User: An arginine on a helix, with two more close by, marks this site on a Eubacteriales protein annotated as Immunoglobulin. The binder is a nanobody.

Target sequence: MELTAYERETIINYNEAEQTASVYTHNRALRRTLDKLAQERPEDCRIDRVSHEGAAADYIVPKSWVKIRPPRIASEAQKAASRAAAAKAKLARTNTRHGDD

Starting nanobody: QVQLVESGGGLVQAGGSLRLSCTASGRTFSIEYMAWFRQAPGKEREFLATVSWSTGITYYMDSVKGRFTISRDKGKNTVYLQMDSLKPEDTAVYYCTAEPDSDPYKYYWGQGTQVTVSS

Backbone model:
Amino acid sequence: MELTAYERETIINYNEAEQTASVYTHNRALRRTLDKLAQERPEDCRIDRVSHEGAAADYIVPKSWVKIRPPRIASEAQKAASRAAAAKAKLARTNTRHGDD
Amino acid sequence: QVQLVESGGGLVQAGGSLRLSCTASGRTFSIEYMAWFRQAPGKEREFLATVSWSTGITYYMDSVKGRFTISRDKGKNTVYLQMDSLKPEDTAVYYCTAEPDSDPYKYYWGQGTQVTVSS
């Protein structure tokens, strides 16, 4: 059965008594990340349940992995460093067109 | 369009084994997941197992965990279901499915292969 984008939820659920969180998701990019983590770090991340005939999965992860990361306010030094790195990368890209004849 | 063709079904005695195969053919695209389902007469379709195409991570429903093994061969665009310790309750038409990367949340279905387990 085809689900709408509205029905393709991601829900993170944890409580204050347990050390793990449940991540229920239809999101394919998130599932790719969690599948890889389940493969690489099975002691920390596991697939707990698949539902909706394979469309959604619940993963169990440590609560400490659940973060909300607002964008950081860059300092003037950080902004300057980023501008210098971008200029260096642009210069390197320009120079790669030259071949030895 | 993708075509999925199942094979390997048949009649087997209880306690026996069968290996099902499902090959994706036709216009090629990347696969996110492949899965196996079954449906017995008069019953709802039952999801059995799935495999992530890129990572190989698998999941099994409790009804088949420990008895069935899903695997894939990326080079042949083929998913397999090894069915061991078969029971008469496993009698059903078995279907494979594929969810493409380029059209996520949309599933392609094979036509099915009959598995009959005699007591």

How do they meet?

Advisor: The target's Arg28, Arg31 and Arg32 meet the binder's Glu99, Tyr33 and Glu32, respectively, while CDR2 and framework residues cover the adjoining surface. Numbering is sequential along each chain, not by antibody convention. All structures and changes in binding are computed, and none is confirmed by experiment.

User: What does Y33N do in CDR1?

Advisor: Binder Tyr33 lies against the target's Arg31 and hydrogen bonds to it and Asp35. With asparagine, predicted affinity falls sharply. No reliable pose emerges, perhaps because the short amide cannot span both partners.

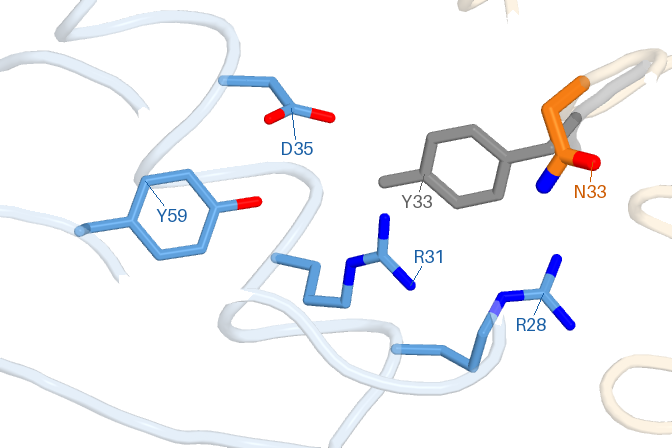
Y33N beside target Arg31 and Asp35, with the old side chain gray, the new one orange and target residues blue. These views use one predicted model apiece and draw its polar contacts as dashes; some don't hold up in repeat predictions, and the text doesn't count them.

User: And Y33S/T55K/E99R/D103E?

Advisor: Besides Tyr33, this replaces binder Thr55, which touches target Asp35, Lys36 and Gln39; Glu99, salt-bridged to target Arg28; and Asp103, which has no lasting partner. The variant ranks far worse, and its placement is uncertain. Losing the tyrosine and facing arginine with arginine could both contribute.

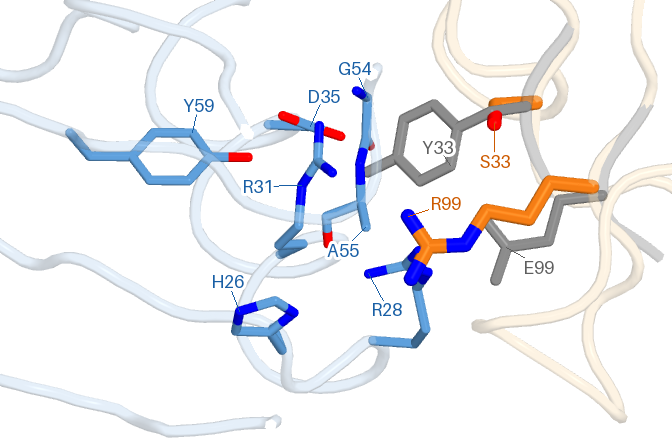
Y33S/E99R laid onto the earlier pose, near target Arg28, Arg31 and Asp35.

User: What about T58N in CDR2?

Advisor: Binder Thr58 only grazes target Ile47. The modelled interaction gets stronger, making this the working design. Asn58 is just as peripheral, so its contacts do not explain the gain. Elsewhere, binder Tyr105 adds contacts with target His26 and Ala55, and binder Thr55 settles against target Gln39.

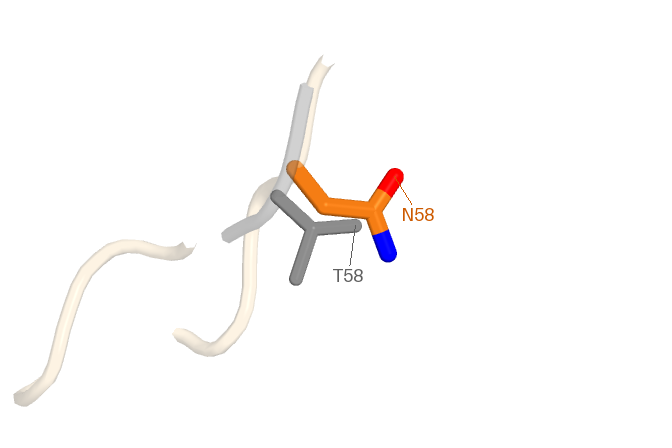
T58N, with no target residue close enough to draw.

User: How does D101N fare in CDR3?

Advisor: Binder Asp101 brushes the target's Arg28 and Arg32. Predicted affinity is essentially unchanged, so the edit is left behind. Asn101 skims only Arg32, suggesting the charge contributes little in this design.

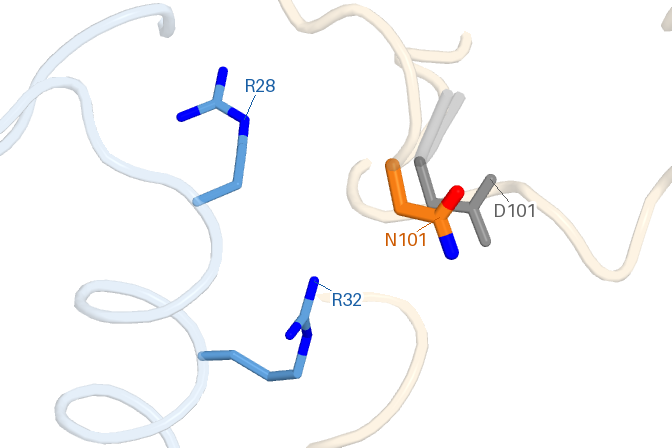
D101N near target Arg28 and Arg32.

User: What happens with Y33F/T55S/P104I/Y105F?

Advisor: Binder Tyr33, Thr55 and Pro104 line the target helix, while Tyr105 hydrogen bonds to target His26 and touches Glu2, Leu3, Arg8 and Ala55. This variant is far inferior by the score and has no dependable pose. Removing two hydrogen-bonding tyrosine hydroxyls may matter, but no edit is isolated.

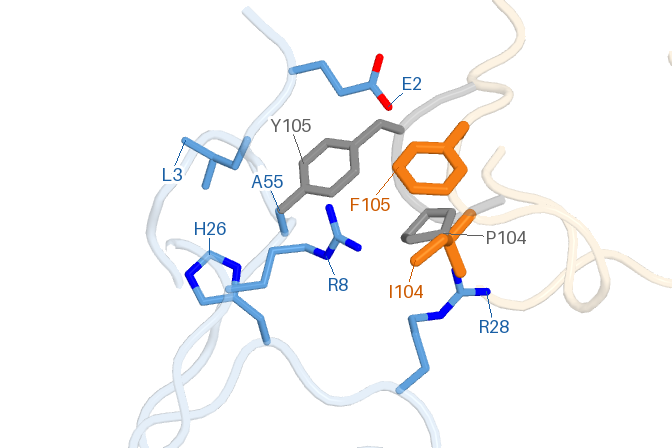
Y105F/P104I laid onto the earlier pose, near target Arg8, His26 and Arg28.

User: And T55V/D101E?

Advisor: Binder Thr55 rests on target Asp35 and Gln39, with a backbone hydrogen bond to the latter; binder Asp101 remains marginal. Predicted affinity rises, and both edits join the working design. Val55 fits against target Asp35, Lys36 and Gln39, while Glu101 hardly reaches target Arg32. Valine may suit the carbon stretches of those polar side chains, though either edit could be responsible.

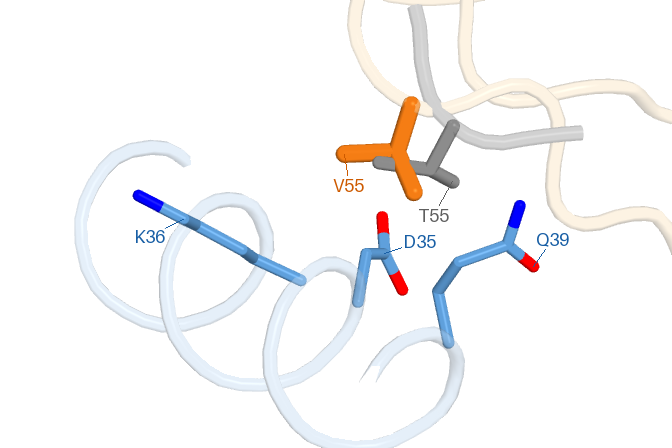
T55V beside target Asp35, Lys36 and Gln39.

User: What does Y107R change?

Advisor: Binder Tyr107, in CDR3, hydrogen bonds to target Arg28. The variant ranks about level and is not kept. Arg107 forms a salt bridge with target Glu53 and bonds to its backbone, but lost contacts with target Arg28 and His26 may offset that.

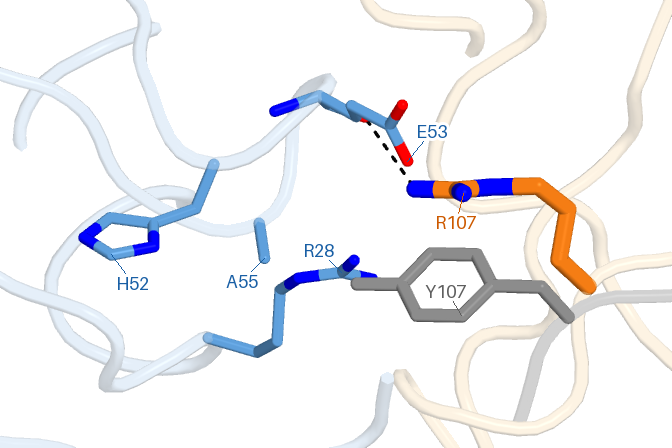
Y107R with target Arg28 and Glu53.

User: And E32D in CDR1?

Advisor: Binder Glu32 touches target Arg28 and forms a salt bridge with Arg32. The modelled interaction holds steady, so glutamate stays. Asp32 preserves the bridge, which probably makes either length acceptable.

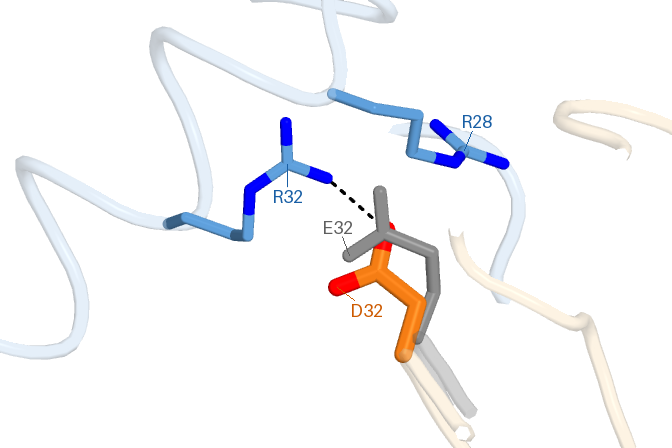
E32D facing target Arg28 and Arg32.

User: What about Y33R?

Advisor: Binder Tyr33 still links target Arg31 and Asp35. The modelled interaction gets much weaker. Arg33 leans on Arg31 but brings positive charge close to both it and target Arg28, so repulsion is a likely cause.

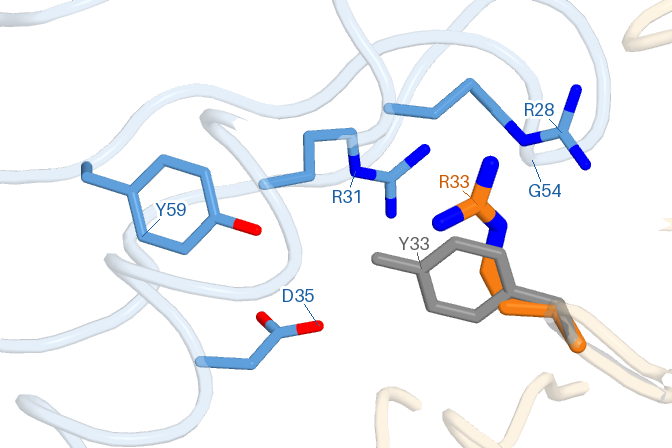
Y33R among target Arg28, Arg31 and Asp35.

User: How does E32D/E99D/P104D/Y107R compare?

Advisor: All four original binder residues contact target Arg28, Pro104 only faintly, and Glu32 also pairs with target Arg32. The combination ranks better and becomes the working design. Asp32 now bridges both arginines, Asp99 keeps the Arg28 bridge, Asp104 has no consistent partner, and Arg107 bonds to the backbone of target Glu53. Short acids plausibly fit this positive patch together. E32D and Y107R each made little difference alone, so the gain seems to need the other edits or the combination.

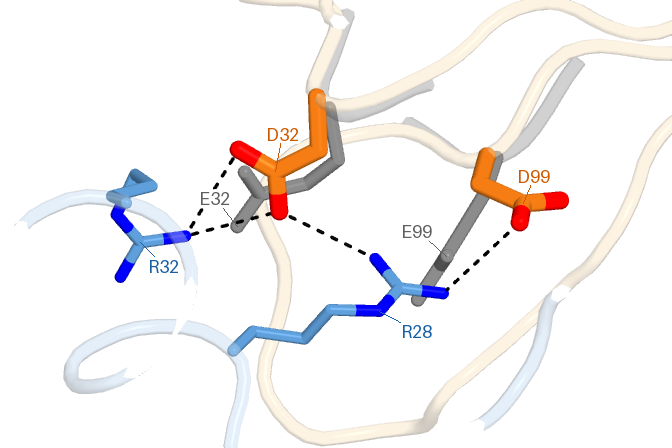
E32D/E99D beside target Arg28 and Arg32.

User: And V55D/P100T?

Advisor: Binder Val55 covers target Asp35, Lys36 and Gln39, and the backbone of binder Pro100 bonds to target Arg28. Predicted affinity falls. Thr100 retains that bond, whereas Asp55 loses Gln39 and places an acid beside Asp35, which may be the cost.

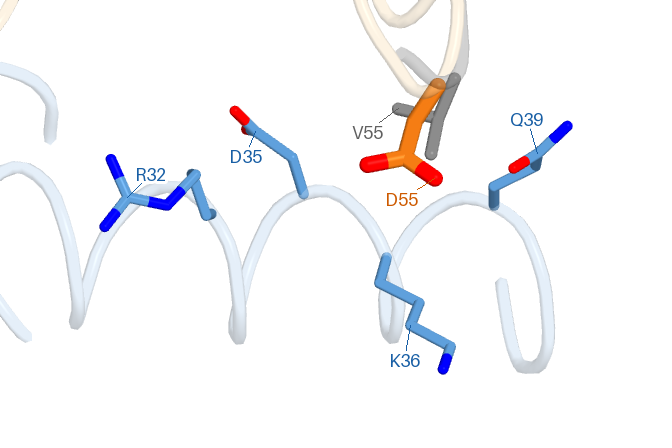
V55D near target Asp35, Lys36 and Gln39.

User: What comes of V55Y/Y59Q/Y105Q/R107W?

Advisor: Binder Val55 sits on the helix, Tyr59 on target Arg49 and Val50, Tyr105 on target Arg8 and Arg28, and Arg107 at target Glu53. The result is inferior by the score. Tyr55, Gln59 and Trp107 keep their neighbors, but Gln105 trades both arginines for target Glu2, and binder Glu101 loses the salt bridge it now makes with target Arg32. Those losses may outweigh the added CDR2 contacts.

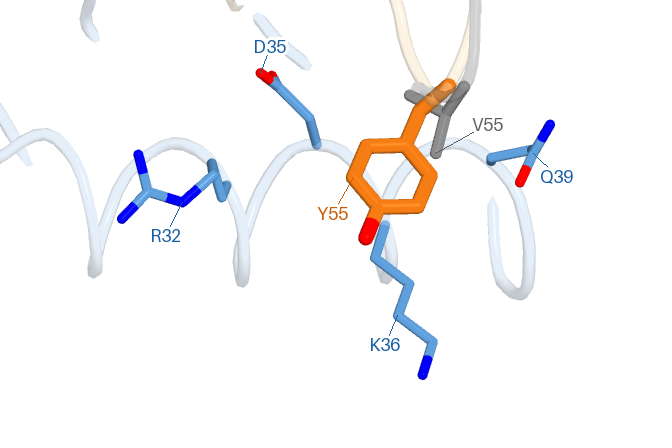
V55Y against target Asp35, Lys36 and Gln39.

User: And Y33W/P100I/E101A/Y105F?

Advisor: Between them, these binder residues engage the target's three helix arginines, Asp35 and Arg8. Predicted affinity falls steeply. Ile100 keeps its backbone bond, but Trp33 lacks the hydrogen bond to target Arg31, Ala101 cannot bridge to target Arg32, and Phe105 leaves target Arg28. The penalty may be shared.

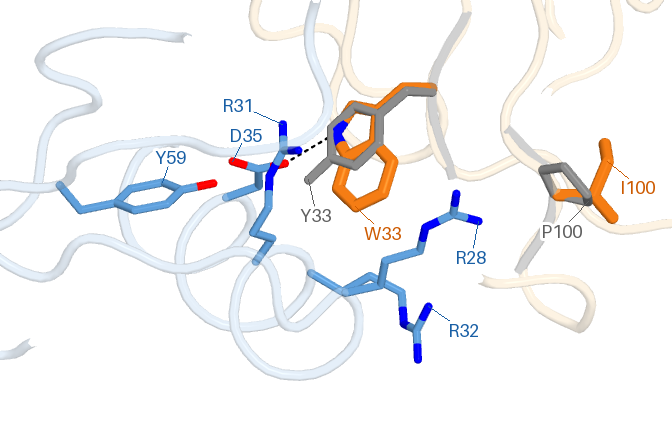
Y33W/P100I with target Arg28, Arg31, Arg32 and Asp35.

User: What about D32E/D99E/P100L/R107Y?

Advisor: Binder Asp32, Asp99 and Pro100 all hold target Arg28, and binder Arg107 reaches target Glu53. This ranks worse. Glu99 still pairs with Arg28, and Tyr107 bonds to the target backbone at Glu53 and Ala55. However, Glu32 bridges only target Arg32 and Leu100 loses contact, suggesting a looser hold on Arg28.

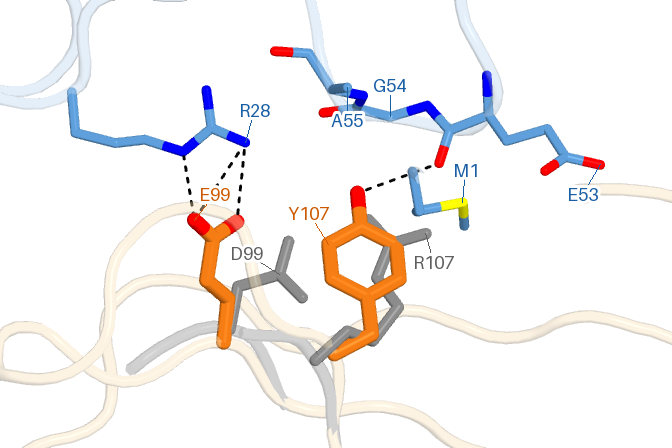
R107Y/D99E near target Arg28, Glu53 and Ala55.

User: How does S52E/Y59L do in CDR2?

Advisor: Binder Ser52 abuts target Asp35, and binder Tyr59 lies across target Arg49 and Val50. The modelled interaction becomes far weaker. Glu52 puts negative charge next to Asp35, while Leu59 touches target Ile47 and Val50 but misses Arg49. Repulsion and the lost ring are both plausible causes.

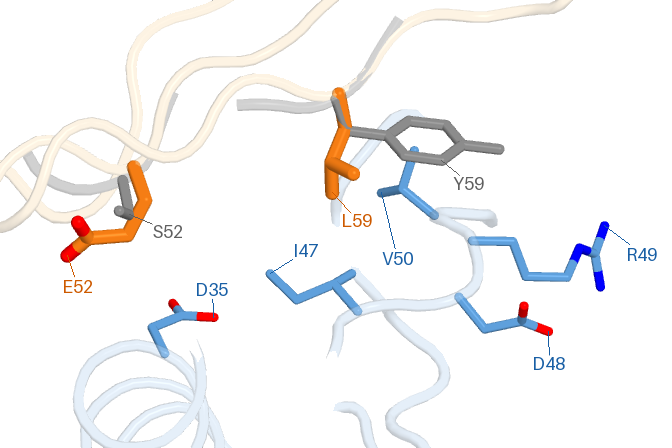
Y59L/S52E beside target Asp35, Ile47, Arg49 and Val50.

User: And E101D?

Advisor: Binder Glu101 lies along target Arg32 and pairs with its charge. The ranking scarcely moves, and the working design keeps glutamate. Asp101 maintains the salt bridge, so the extra packing appears dispensable.

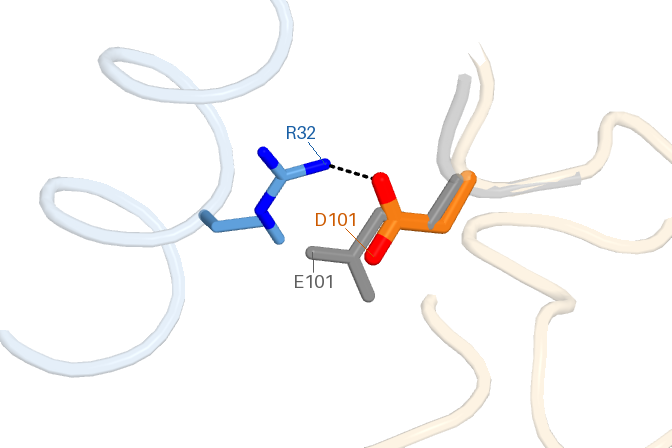
E101D next to target Arg32.

User: What does T50V/Y59L/Y105W/R107K do?

Advisor: Binder Thr50 and Tyr59 meet the target strand around its Val50, Tyr105 touches target Arg8 and Arg28, and Arg107 bonds to target Glu53. The variant ranks much worse. The new valine keeps its contact, but Leu59 loses target Arg49, Trp105 loses Arg28, and Lys107 only skims Glu53. These losses may add up.

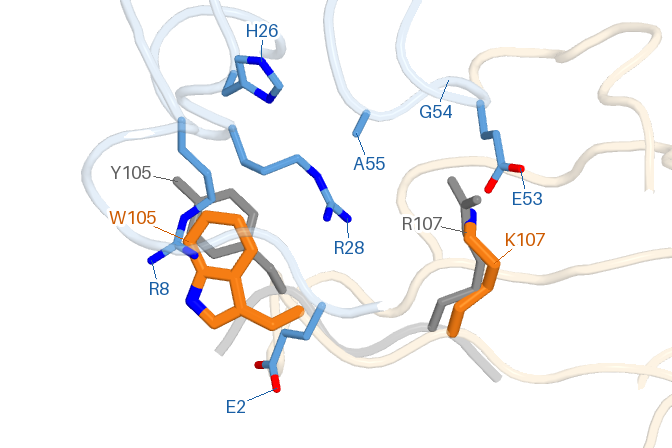
Y105W/R107K with target Arg8, Arg28 and Glu53.

User: What about Y33L?

Advisor: Binder Tyr33 both presses against and hydrogen bonds to target Arg31 and Asp35. Leucine is inferior by the score. It retains only the packing against Arg31, suggesting that hydrophobic bulk replaces just part of the tyrosine's role.

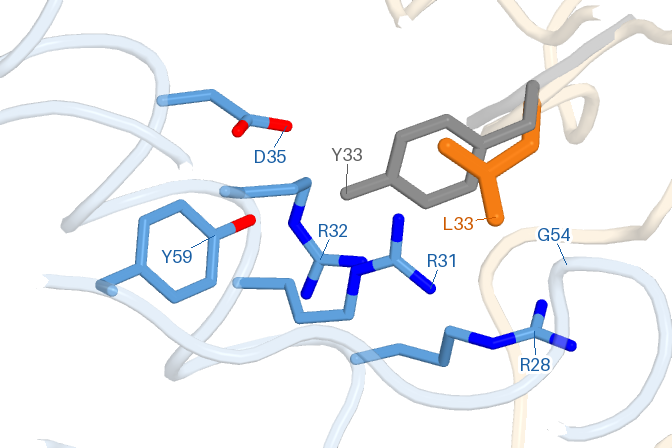
Y33L beside target Arg31 and Asp35.

User: And D32S/Y33F/P100E/Y105E?

Advisor: Binder Asp32 bridges target Arg28 and Arg32, Tyr33 bonds to target Arg31 and Asp35, and Pro100 and Tyr105 contact Arg28, the latter also target Arg8. Predicted affinity falls a long way. Glu100 keeps the backbone bond and Glu105 gains a salt bridge to Arg8, but Ser32 loses both bridges and Phe33 both hydrogen bonds, probably a greater cost.

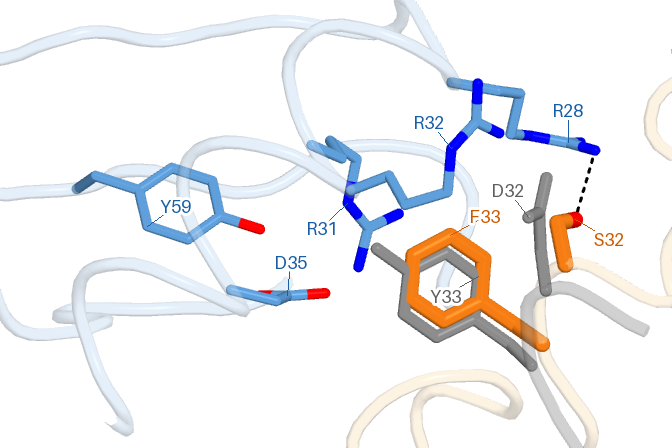
Y33F/D32S near target Arg28, Arg31, Arg32 and Asp35.

User: Which design ranks best overall?

Advisor: The one carrying E32D/T55V/T58N/E99D/D101E/P104D/Y107R ranks far better than the start, with a confidently predicted interface.

Final sequence: QVQLVESGGGLVQAGGSLRLSCTASGRTFSIDYMAWFRQAPGKEREFLATVSWSVGINYYMDSVKGRFTISRDKGKNTVYLQMDSLKPEDTAVYYCTADPESDDYKRYWGQGTQVTVSS

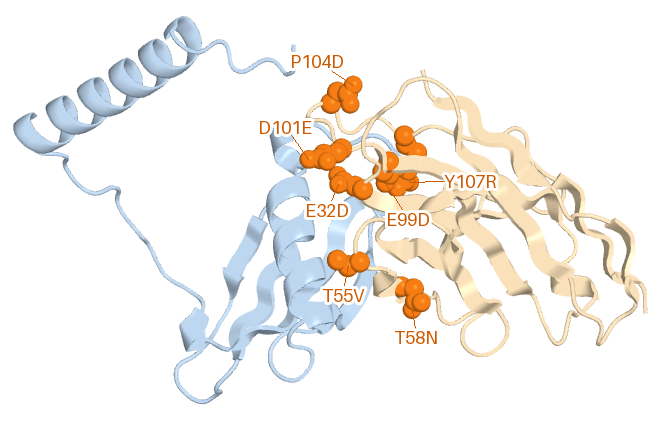
The final complex, target pale blue and binder pale orange, with side chains that differ from the start as orange spheres.

User: What does this target want from a binder?

Advisor: The predictions favor tyrosine at binder position 33, hydrogen bonding to target Arg31 and Asp35; every variant replacing it ranks worse. Around it, they favor acids at binder positions 32, 99 and 101 to meet target Arg28 and Arg32, with aspartate at the first two and either acid at the third.

On less direct evidence from combined edits, they favor binder Val55 against the helix, a small Ser52, Pro100 by target Arg28, and Tyr59 and Tyr105 resting on target arginines. Binder Asn58 helps for no clear reason, and framework Phe37 and Phe47, never varied, cover the target loop around Glu53. The predictions argue against positive charge facing the helix arginines, acids crowding target Asp35, and removing the hydrogen bonds of binder Tyr33.